# Designing a minibinder against a Pseudomonadota oxidoreductase

The starting design is an 80-residue minibinder that rests two helices and a loop against an oxidoreductase from Pseudomonadota. Every structure and binding change described here is computed, not measured.

Target: MAELIRGTEVVADDWTWVRLPETNEPVRKSAGKVVLFKLTGEKAASEDVIAACDVPTGKVLLPLSVWLRHRDELAGRADDGEIGVWLDSHEEPAELAESLGWNLNRLPLIGVNFPKFIDGRGYSIAFILRTRYGYRNELRALGDVLRDQMFFFHRCGFDAYLLRADQKADRCIGALKDFTTPYQTSTDGQPPVFRRRSALGDRT

Starting design: HLSYEELLREMERLMEILEENFPDSKLGKFLLSVLQYFYEEVEEVDPEDFSEDFEFPSPFPYEVIMEFLEMVQQFIRNNQ

Here is the predicted structure of the unmutated complex.
């Protein structure tokens, strides 16, 4: 069973992570670059699959596409704090922000999927969510989430981690606290600069 | 701030060090893979659009790249 770390503690996960069936079609050609096979095989689901998605009751973490398609219907549940949204590595954080009137803090939870642990796109998505869009609530790393990434997840703005099933939470928490990694020079436990709004604001 | 050419050259230098000196390190392989990804994305930026105050083109803000480079440099120093 995959464990959820919030901050530096294992917690129960009240959220249902909703995912759409994958297709075998290649990654979007709209990027204009041949990066698709190198880093990910993930694709957008078809409009029919998105439209037909049966959203479970309770607290749900929805794909961006499902949120965008069904948000009018889901508005009441969103107001009640039952809706989170996750971004796949190829998806744009600006699209989510626009859908929420540029106030991401209306969502109690945003997730970012790492289809493979070597995929670098999710780090930039997290950084943008925190710094450009001022997201202050739970930001959860999803998918291929391993001990080796924990430090950099934290530095980029993640504060929750849904571990891959074969990972041990105590070792991942140890990695978050272990400041002998290449980037950390002390064990003071201070949060990264971009999690402190005033520090980020001083850099403009 | 590094110029466009200095940034690419520094990334190339670090990738070469990681490949040559840390080929069997799991953390070294992770750093190399992500660094190669960032390198390819920076390489696609038109040099004329790269400036002293290079700002966020989503998804690769300059600050994220610089944070990552610092992590790679620290890894190399700590494992020499």
């Amino acid at each position: 069973m995959a464990e959820l770390i919030r901050g530096t503690e294992v917690v129960a996960d009240d959220w249902t992570w909703v995912r759409l069936p994958e297709t075998n079609e290649p990654v979007r050609k709209s990027a204009g670059k041949v990066v698709l096979f190198k880093l990910t095989g993930e694709k957008a689901a078809s409009e029919d699959v998105i439209a037909a998605c049966d959203v479970p009751t309770g607290k749900v973490l929805l794909p961006l596409s499902v949120w965008l398609r069904h948000r009018d219907e889901l508005a009441g549940r969103a107001d009640d704090g039952e809706i989170g949204v996750w971004l796949d590595s190829h998806e744009e954080p600006a699209e989510l922000a626009e859908s929420l009137g540029w106030n991401l803090n209306r969502l109690p939870l945003i997730g970012v999927n790492f289809p493979k642990f070597i995929d670098g796109r999710g780090y930039s998505i997290a950084f943008i969510l925190r710094t450009r869009y001022g997201y202050r609530n739970e930001l959860r790393a999803l998918g291929d989430v391993l001990r080796d990434q924990m430090f950099f997840f934290h530095r980029c703005g993640f504060d929750a981690y849904l571990l891959r099933a074969d990972q041990k939470a105590d070792r991942c928490i140890g990695a978050l606290k272990d400041f002998t990694t290449p980037y950390q020079t002390s064990t003071d436990g201070q949060p990264p600069v971009f999690r402190r709004r005033s520090a980020l604001g001083d850099r403009t | 701030h590094l110029s466009y050419e200095e940034l690419l050259r520094e990334m190339e230098r670090l990738m070469e060090i990681l490949e040559e000196n840390f080929p069997d390190s799991k953390l070294g392989k992770f750093l190399l893979s992500v660094l190669q990804y960032f390198y390819e994305e920076v390489e696609e930026v038109d040099p004329e659009d790269f400036s002293e105050d290079f700002e966020f083109p989503s998804p690769f803000p300059y600050e994220v790249i610089m944070e990552f480079l610092e992590m790679v440099q620290q890894f190399i120093r700590n494992n020499q």

The binder's helix 2 lies along the target's Phe117 to Tyr123, while its loop meets the target's Ser124, Phe127 and Ile128. Helix 3 covers the target's Phe127, Phe151 and Phe152. Salt bridges join binder Lys26 to target Asp148 and binder Glu67 to target Arg155.

Each variant edits the binder and is compared with the incumbent, the best design so far.

## Variant 1

Problem: Loop residue Asp46 has no lasting contact with the target. What does Asp46→Pro do?

Solution: Predicted binding is unchanged, and the starting design stays. The variant cannot be placed reliably, so any effect of stiffening the loop is unclear.

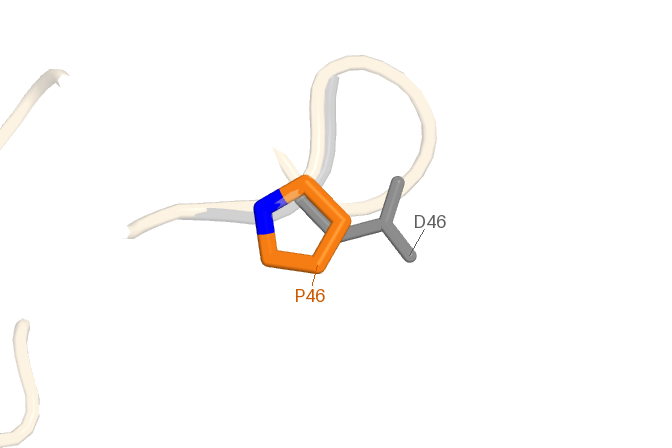
Asp46→Pro, with no target residue near enough to draw; close-ups show old side chains gray, new ones orange and target residues blue. Each close-up shows one of several predicted models, with close polar atoms joined by dashes; the text follows the consensus of the predictions, so the two can differ.

## Variant 2

Problem: Glu63 in helix 3 leans on the target's Phe127. How does the shorter acid of Glu63→Asp fare?

Solution: The edit is predicted to be neutral and is dropped. Its pose is too uncertain to show whether that contact survives.

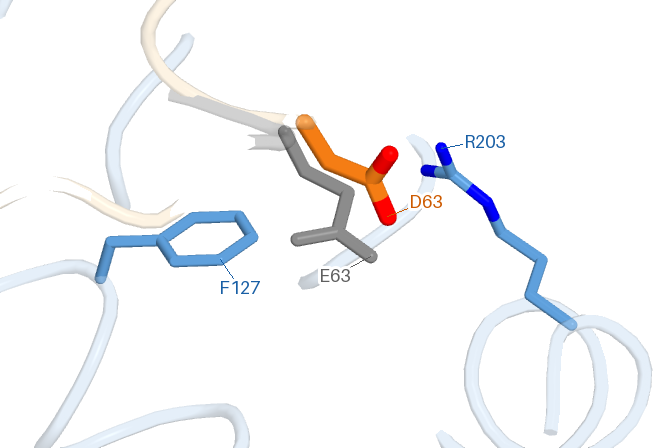
Glu63→Asp beside the target's Phe127 and Arg203.

## Variant 3

Problem: Tyr37 rests on the target's Leu39, Gly120 and Arg121, Phe38 grazes its Gly120 and Ser124, and Phe68 meets its Phe152. What follows from Tyr37→Gly + Phe38→Leu + Phe68→Tyr?

Solution: The set is predicted to diminish binding and is discarded. No dependable pose emerges. Removing two rings from helix 2 may cost packing, but no single edit can be blamed.

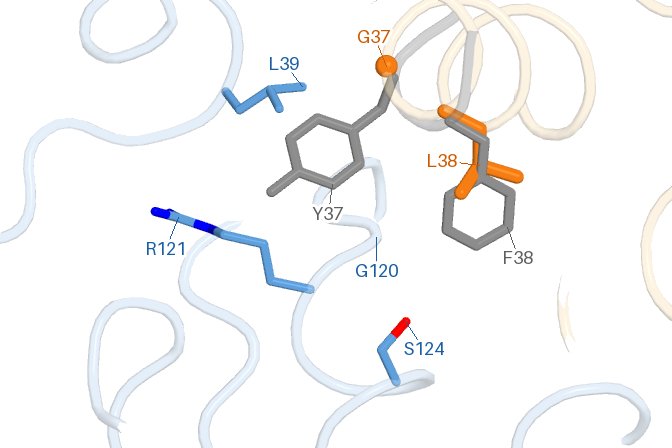
Tyr37→Gly + Phe38→Leu near the target's Leu39, Gly120, Arg121 and Ser124.

## Variant 4

Problem: Alongside the contacts of Tyr37 and Phe68, Met71 covers the target's Phe151 and Phe152. What about Tyr37→Leu + Phe68→Ala + Met71→Ile?

Solution: Predicted binding is reduced, so the incumbent stands. The pose is again unresolved, though the loss of two aromatic side chains is a plausible cause.

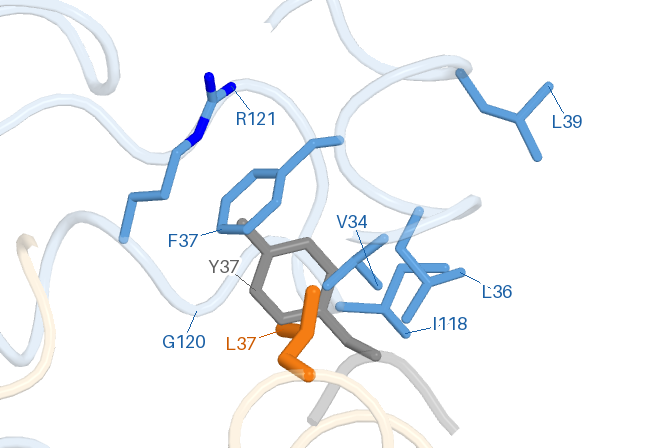
Tyr37→Leu near the target's Leu39, Ile118, Gly120 and Arg121.

## Variant 5

Problem: Tyr37 and Met71 sit as before, and loop residue Phe56 brushes the target's Arg132. How does Tyr37→Phe + Phe56→Ile + Met71→Asp compare?

Solution: The combination is predicted to boost binding greatly and becomes the incumbent. Phe37 keeps the target's Gly120 and Arg121, while Ile56 makes no stable contact. Asp71 lies against the target's Phe151 and Phe179 and forms a salt bridge with its Arg155. As the pose shifts, binder Phe30 gains the target's Asp148, Phe151 and Phe152. Both the charge pair and the extra packing may help, but the three edits share the credit.

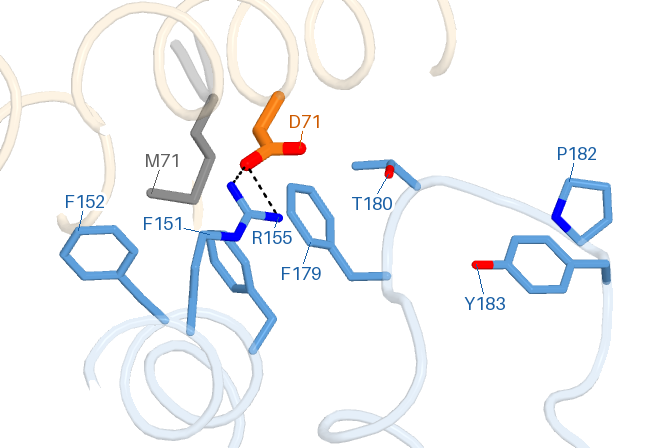
Met71→Asp among the target's Phe151, Phe152, Arg155 and Phe179.

## Variant 6

Problem: Glu67 in helix 3 now touches the target's Phe194. What does Glu67→Phe bring?

Solution: It is predicted to destabilize the complex and is not kept. The ring reaches the target's Phe127, Phe152 and Arg155, but in a different pose. These contacts alone do not explain the loss.

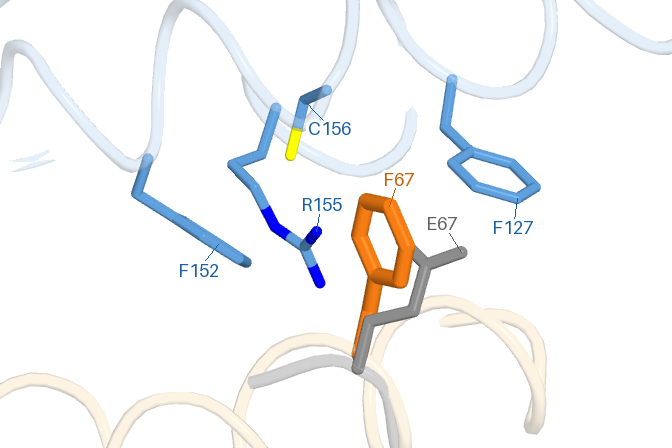
Glu67→Phe by the target's Phe127, Phe152, Arg155 and Cys156.

## Variant 7

Problem: Val64 in helix 3 contacts the target's Phe127. What happens with Val64→Phe?

Solution: This edit is expected to enhance affinity and joins the incumbent. The pose shifts, and Phe64 spans the target's Phe127, Phe152, Arg155 and Cys156. A broad ring probably fills this largely hydrophobic patch better than valine can.

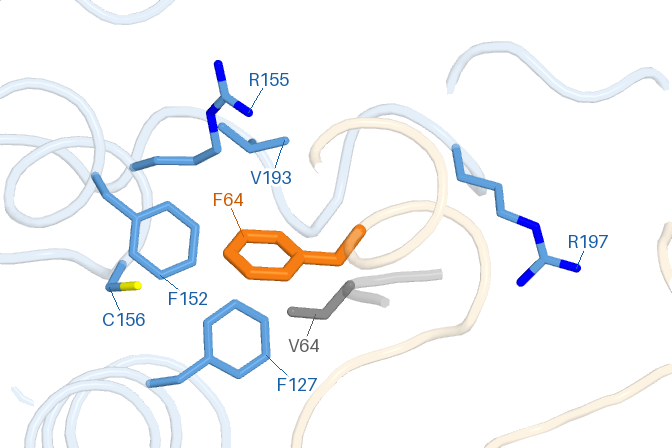
Val64→Phe among the target's Phe127, Phe152, Arg155 and Cys156.

## Variant 8

Problem: Loop residue Phe60 lies on the target's Tyr123, Ser124 and Phe127. What is the effect of Phe60→Ala?

Solution: Predicted binding is about the same, and Phe60 stays. Alanine only skims the target's Ser124, and the binder sits differently. The new pose may compensate for the missing ring.

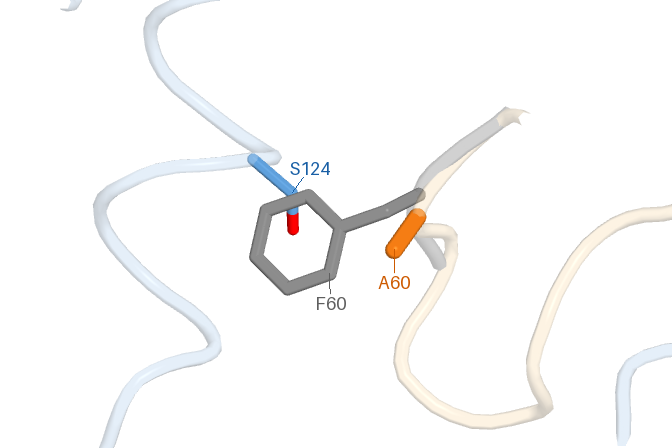
Phe60→Ala beside the target's Ser124.

## Variant 9

Problem: Asp71 touches the target's Phe151 and pairs with its Arg155. How does the longer acid of Asp71→Glu do?

Solution: The edit is predicted to be deleterious, so Asp71 remains. Glutamate keeps both interactions, leaving the contacts uninformative. The pose does shift, perhaps to accommodate the extra methylene.

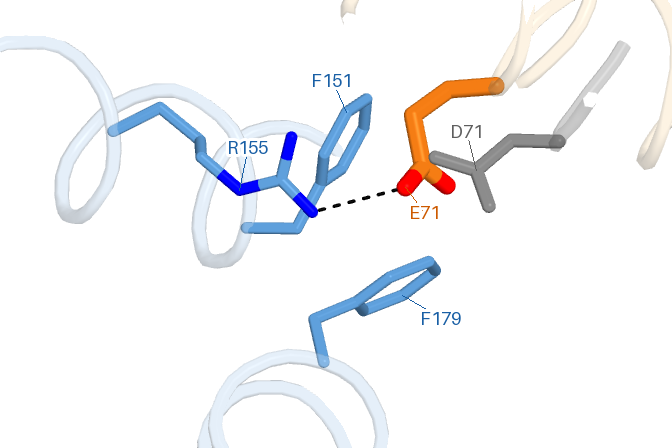
Asp71→Glu with the target's Phe151, Arg155 and Phe179.

## Variant 10

Problem: Glu67 currently rests against the target's Arg155. What does Glu67→Asp change?

Solution: Predicted binding is essentially unchanged, and the incumbent holds. Aspartate scarcely reaches that arginine, suggesting that glutamate's contact contributes little.

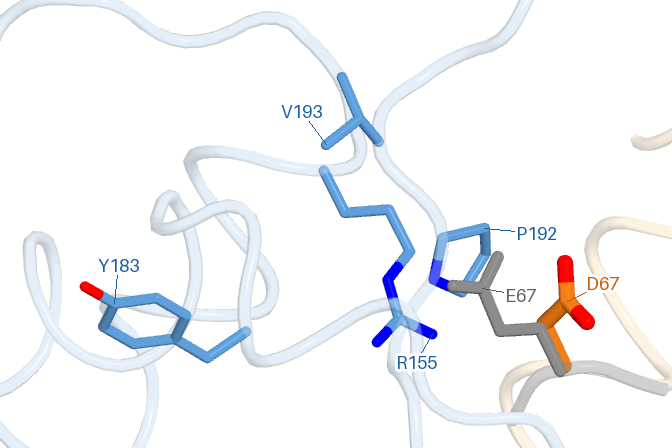
Glu67→Asp near the target's Arg155, Tyr183 and Val193.

## Variant 11

Problem: With Phe64 in place and Glu67 still against the target's Arg155, how does Glu67→Phe fare?

Solution: This time it is predicted to stabilize the complex, and it is carried forward. In a new pose, Phe67 contacts the target's Phe127, Arg155, Cys156, Gln190 and Val193, and makes a backbone hydrogen bond with that Gln190. Only position 64 distinguishes this design from variant 6. The two rings, a helical turn apart, may together support a pose that reaches the target's Gln190 loop.

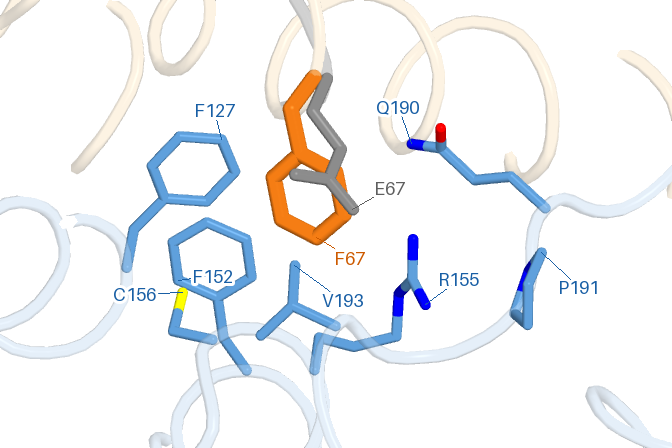
Glu67→Phe among the target's Phe127, Arg155, Cys156, Gln190 and Val193.

## Variant 12

Problem: Asp71 now bridges to the target's Arg155 and hydrogen-bonds to its Gln190. What comes of Asp71→Tyr?

Solution: The swap is expected to reduce affinity and is set aside. Tyrosine lies on the target's Phe151, Phe152 and Arg155 but loses both polar links. The pose shifts, and binder Phe64 leaves the target's Phe152. As with glutamate, a longer side chain seems to disturb the fit.

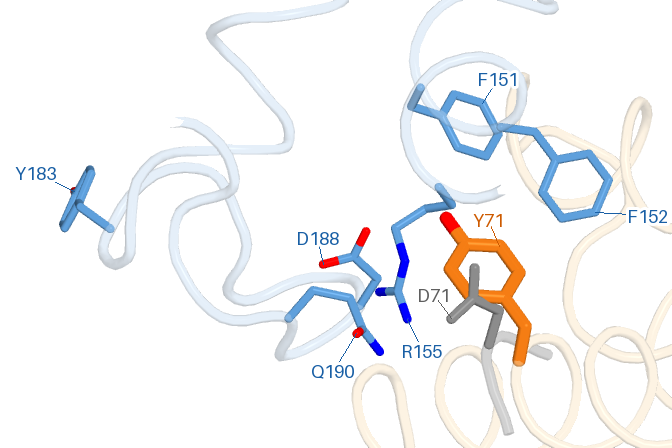
Asp71→Tyr by the target's Phe151, Phe152, Arg155 and Gln190.

## Variant 13

Problem: Loop residue Glu55 forms a salt bridge with the target's Arg132. What does the charge reversal Glu55→Arg do?

Solution: It is predicted to be neutral and is not adopted. The bridge disappears, leaving only a glancing contact. Solvent-exposed ion pairs often contribute little, which may be the case here.

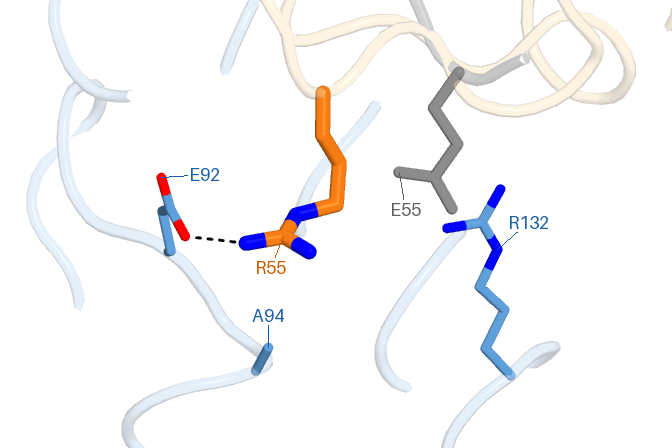
Glu55→Arg near the target's Glu92, Ala94 and Arg132.

## Variant 14

Problem: Phe67 sits between the target's Phe127, Arg155 and Cys156 on one side and its Gln190 and Val193 on the other. How does Phe67→Asn compare?

Solution: Predicted binding is reduced, so Phe67 stays. Asparagine just brushes the target's Arg155 and Arg195, and the binder shifts. Its Lys26 and Phe30 gain contacts, but Phe37 loses the target's Asp119, Phe38 the target's Gly120, and Pro59 its backbone hydrogen bond with the target's Ser124. The ring apparently helps position distant parts of the interface.

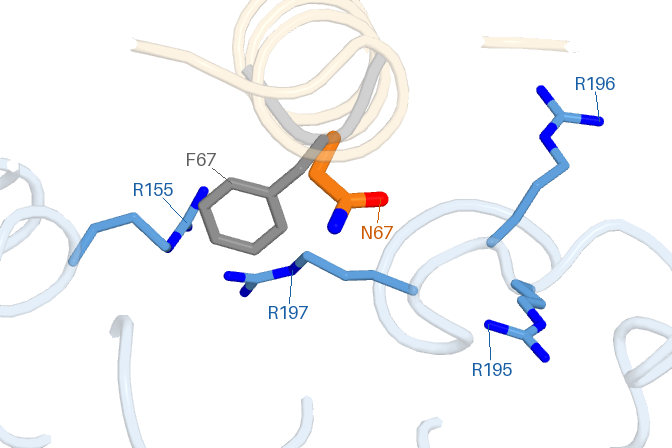
Phe67→Asn near the target's Arg155 and Arg195.

## Variant 15

Problem: Ser58 in the loop makes faint contact with the target's Ala31. What results from Ser58→Trp?

Solution: The edit is predicted to leave binding much as it was, and the incumbent is retained. Tryptophan reaches the target's Glu92, Pro93, Ile125 and Ile128, so added contact does not necessarily bring a predicted gain.

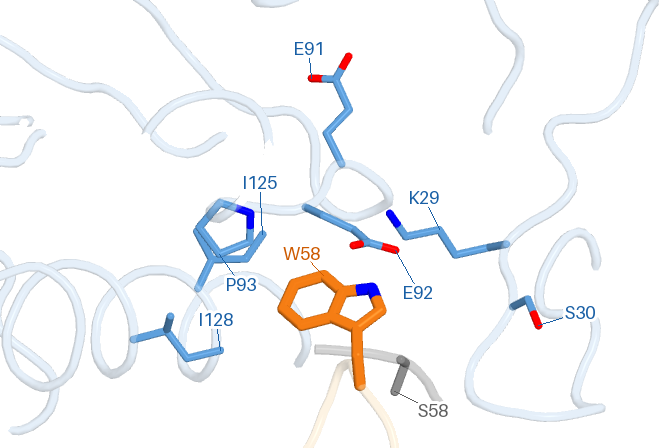
Ser58→Trp among the target's Glu92, Pro93, Ile125 and Ile128.

## Variant 16

Problem: Pro57 touches the target's Ala31, Phe64 covers its Tyr123, Ser124, Phe127 and Phe152, and Asp71 binds its Arg155 and Gln190. What about Pro57→Gln + Phe64→Val + Asp71→Thr?

Solution: Together they are predicted to diminish binding, and none is kept. Gln57 has no lasting contact, and Val64 retains only the target's Ser124 and Phe127. Thr71 meets the target's Phe151 and Phe152, with a hydrogen bond to its Arg155 replacing the salt bridge. The pose shifts, making new contacts at binder Val34 and Gln74 but separating Phe67 from the target's Val193. The lost ring and charge are likely causes, though neither is isolated.

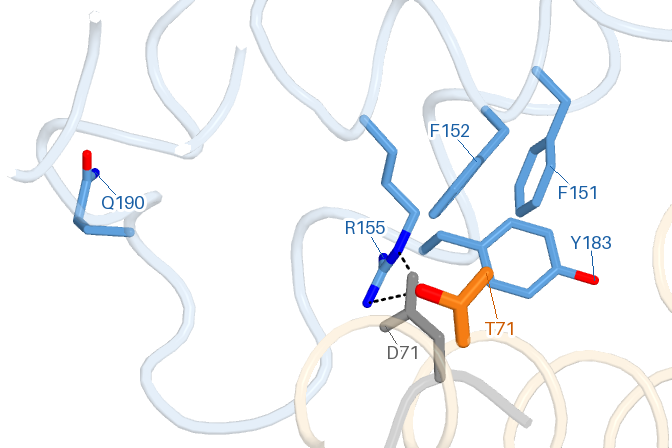
Asp71→Thr by the target's Phe151, Phe152, Arg155 and Gln190.

## Variant 17

Problem: Gln74 in helix 3 lies against the target's Gly189. What does Gln74→Arg do?

Solution: Predicted binding is unchanged, and Gln74 remains. Arg74 touches and hydrogen-bonds to the target's Gln190, and binder Arg77 gains a salt bridge with the target's Asp188. However, Arg74 also approaches the target's Arg155, and repulsion may cancel those gains.

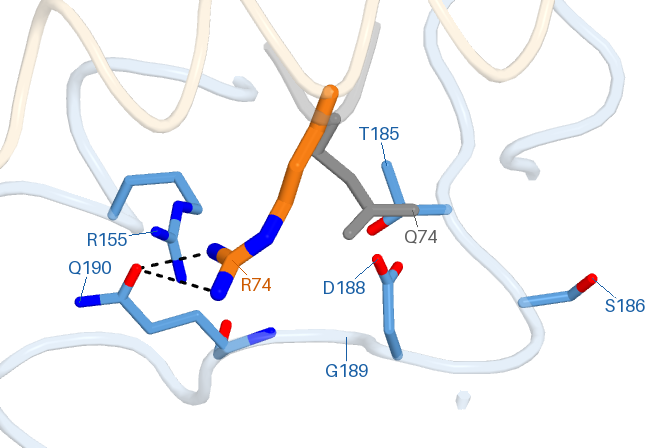
Gln74→Arg near the target's Arg155, Asp188, Gly189 and Gln190.

## Variant 18

Problem: Phe64 contacts the target's Tyr123, Ser124, Phe127 and Phe152. How does Phe64→Leu fare?

Solution: It is expected to reduce affinity sharply, so the incumbent stands. The pose shifts, and leucine keeps only the target's Ser124 and Phe127. Like valine, it misses the target's Tyr123 and Phe152, suggesting that the site needs a ring's reach and shape as well as hydrophobicity.

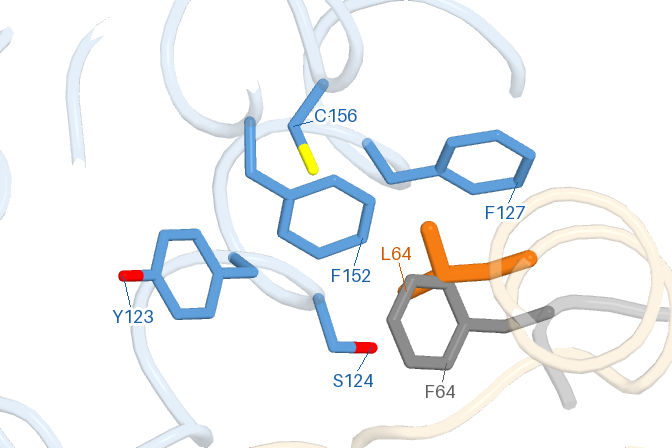
Phe64→Leu among the target's Tyr123, Ser124, Phe127 and Phe152.

## What this target wants

The best design is variant 11, carrying Tyr37→Phe + Phe56→Ile + Val64→Phe + Glu67→Phe + Met71→Asp. Its predicted binding is greatly improved over the start, and its interface is modelled with confidence.

Final design: HLSYEELLREMERLMEILEENFPDSKLGKFLLSVLQFFYEEVEEVDPEDFSEDFEIPSPFPYEFIMFFLEDVQQFIRNNQ

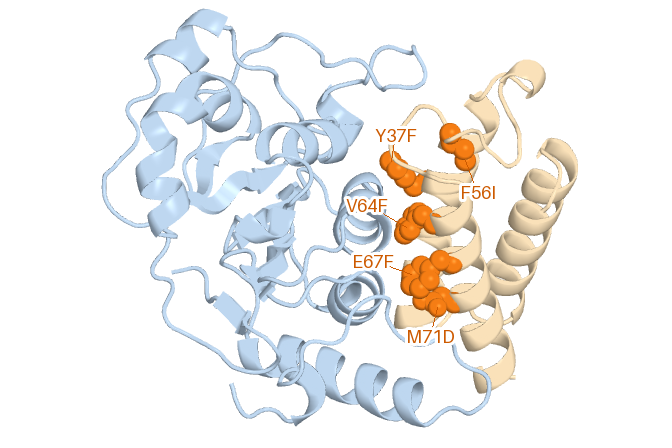
The final complex, with the target pale blue, the binder pale orange and side chains that differ from the start as orange spheres.

The predictions favor an aromatic face on helix 3. Binder position 64 wants phenylalanine, spanning the target's Tyr123, Phe127 and Phe152. With that ring present, position 67 also favors phenylalanine, reaching toward the target's Gln190 and Val193. Position 71 prefers a short acid, aspartate, beside the target's Arg155.

On helix 2, Phe30 covers the target's Phe117, Tyr123 and Phe152, and Phe37 lies over its Gly120 and Arg121, although neither was tested alone. Individual edits at binder positions 55, 58, 60 and 74 make little predicted difference.

The predictions argue against smaller aliphatic residues at 64, asparagine at 67, longer side chains at 71, and a ring at 67 without its partner at 64.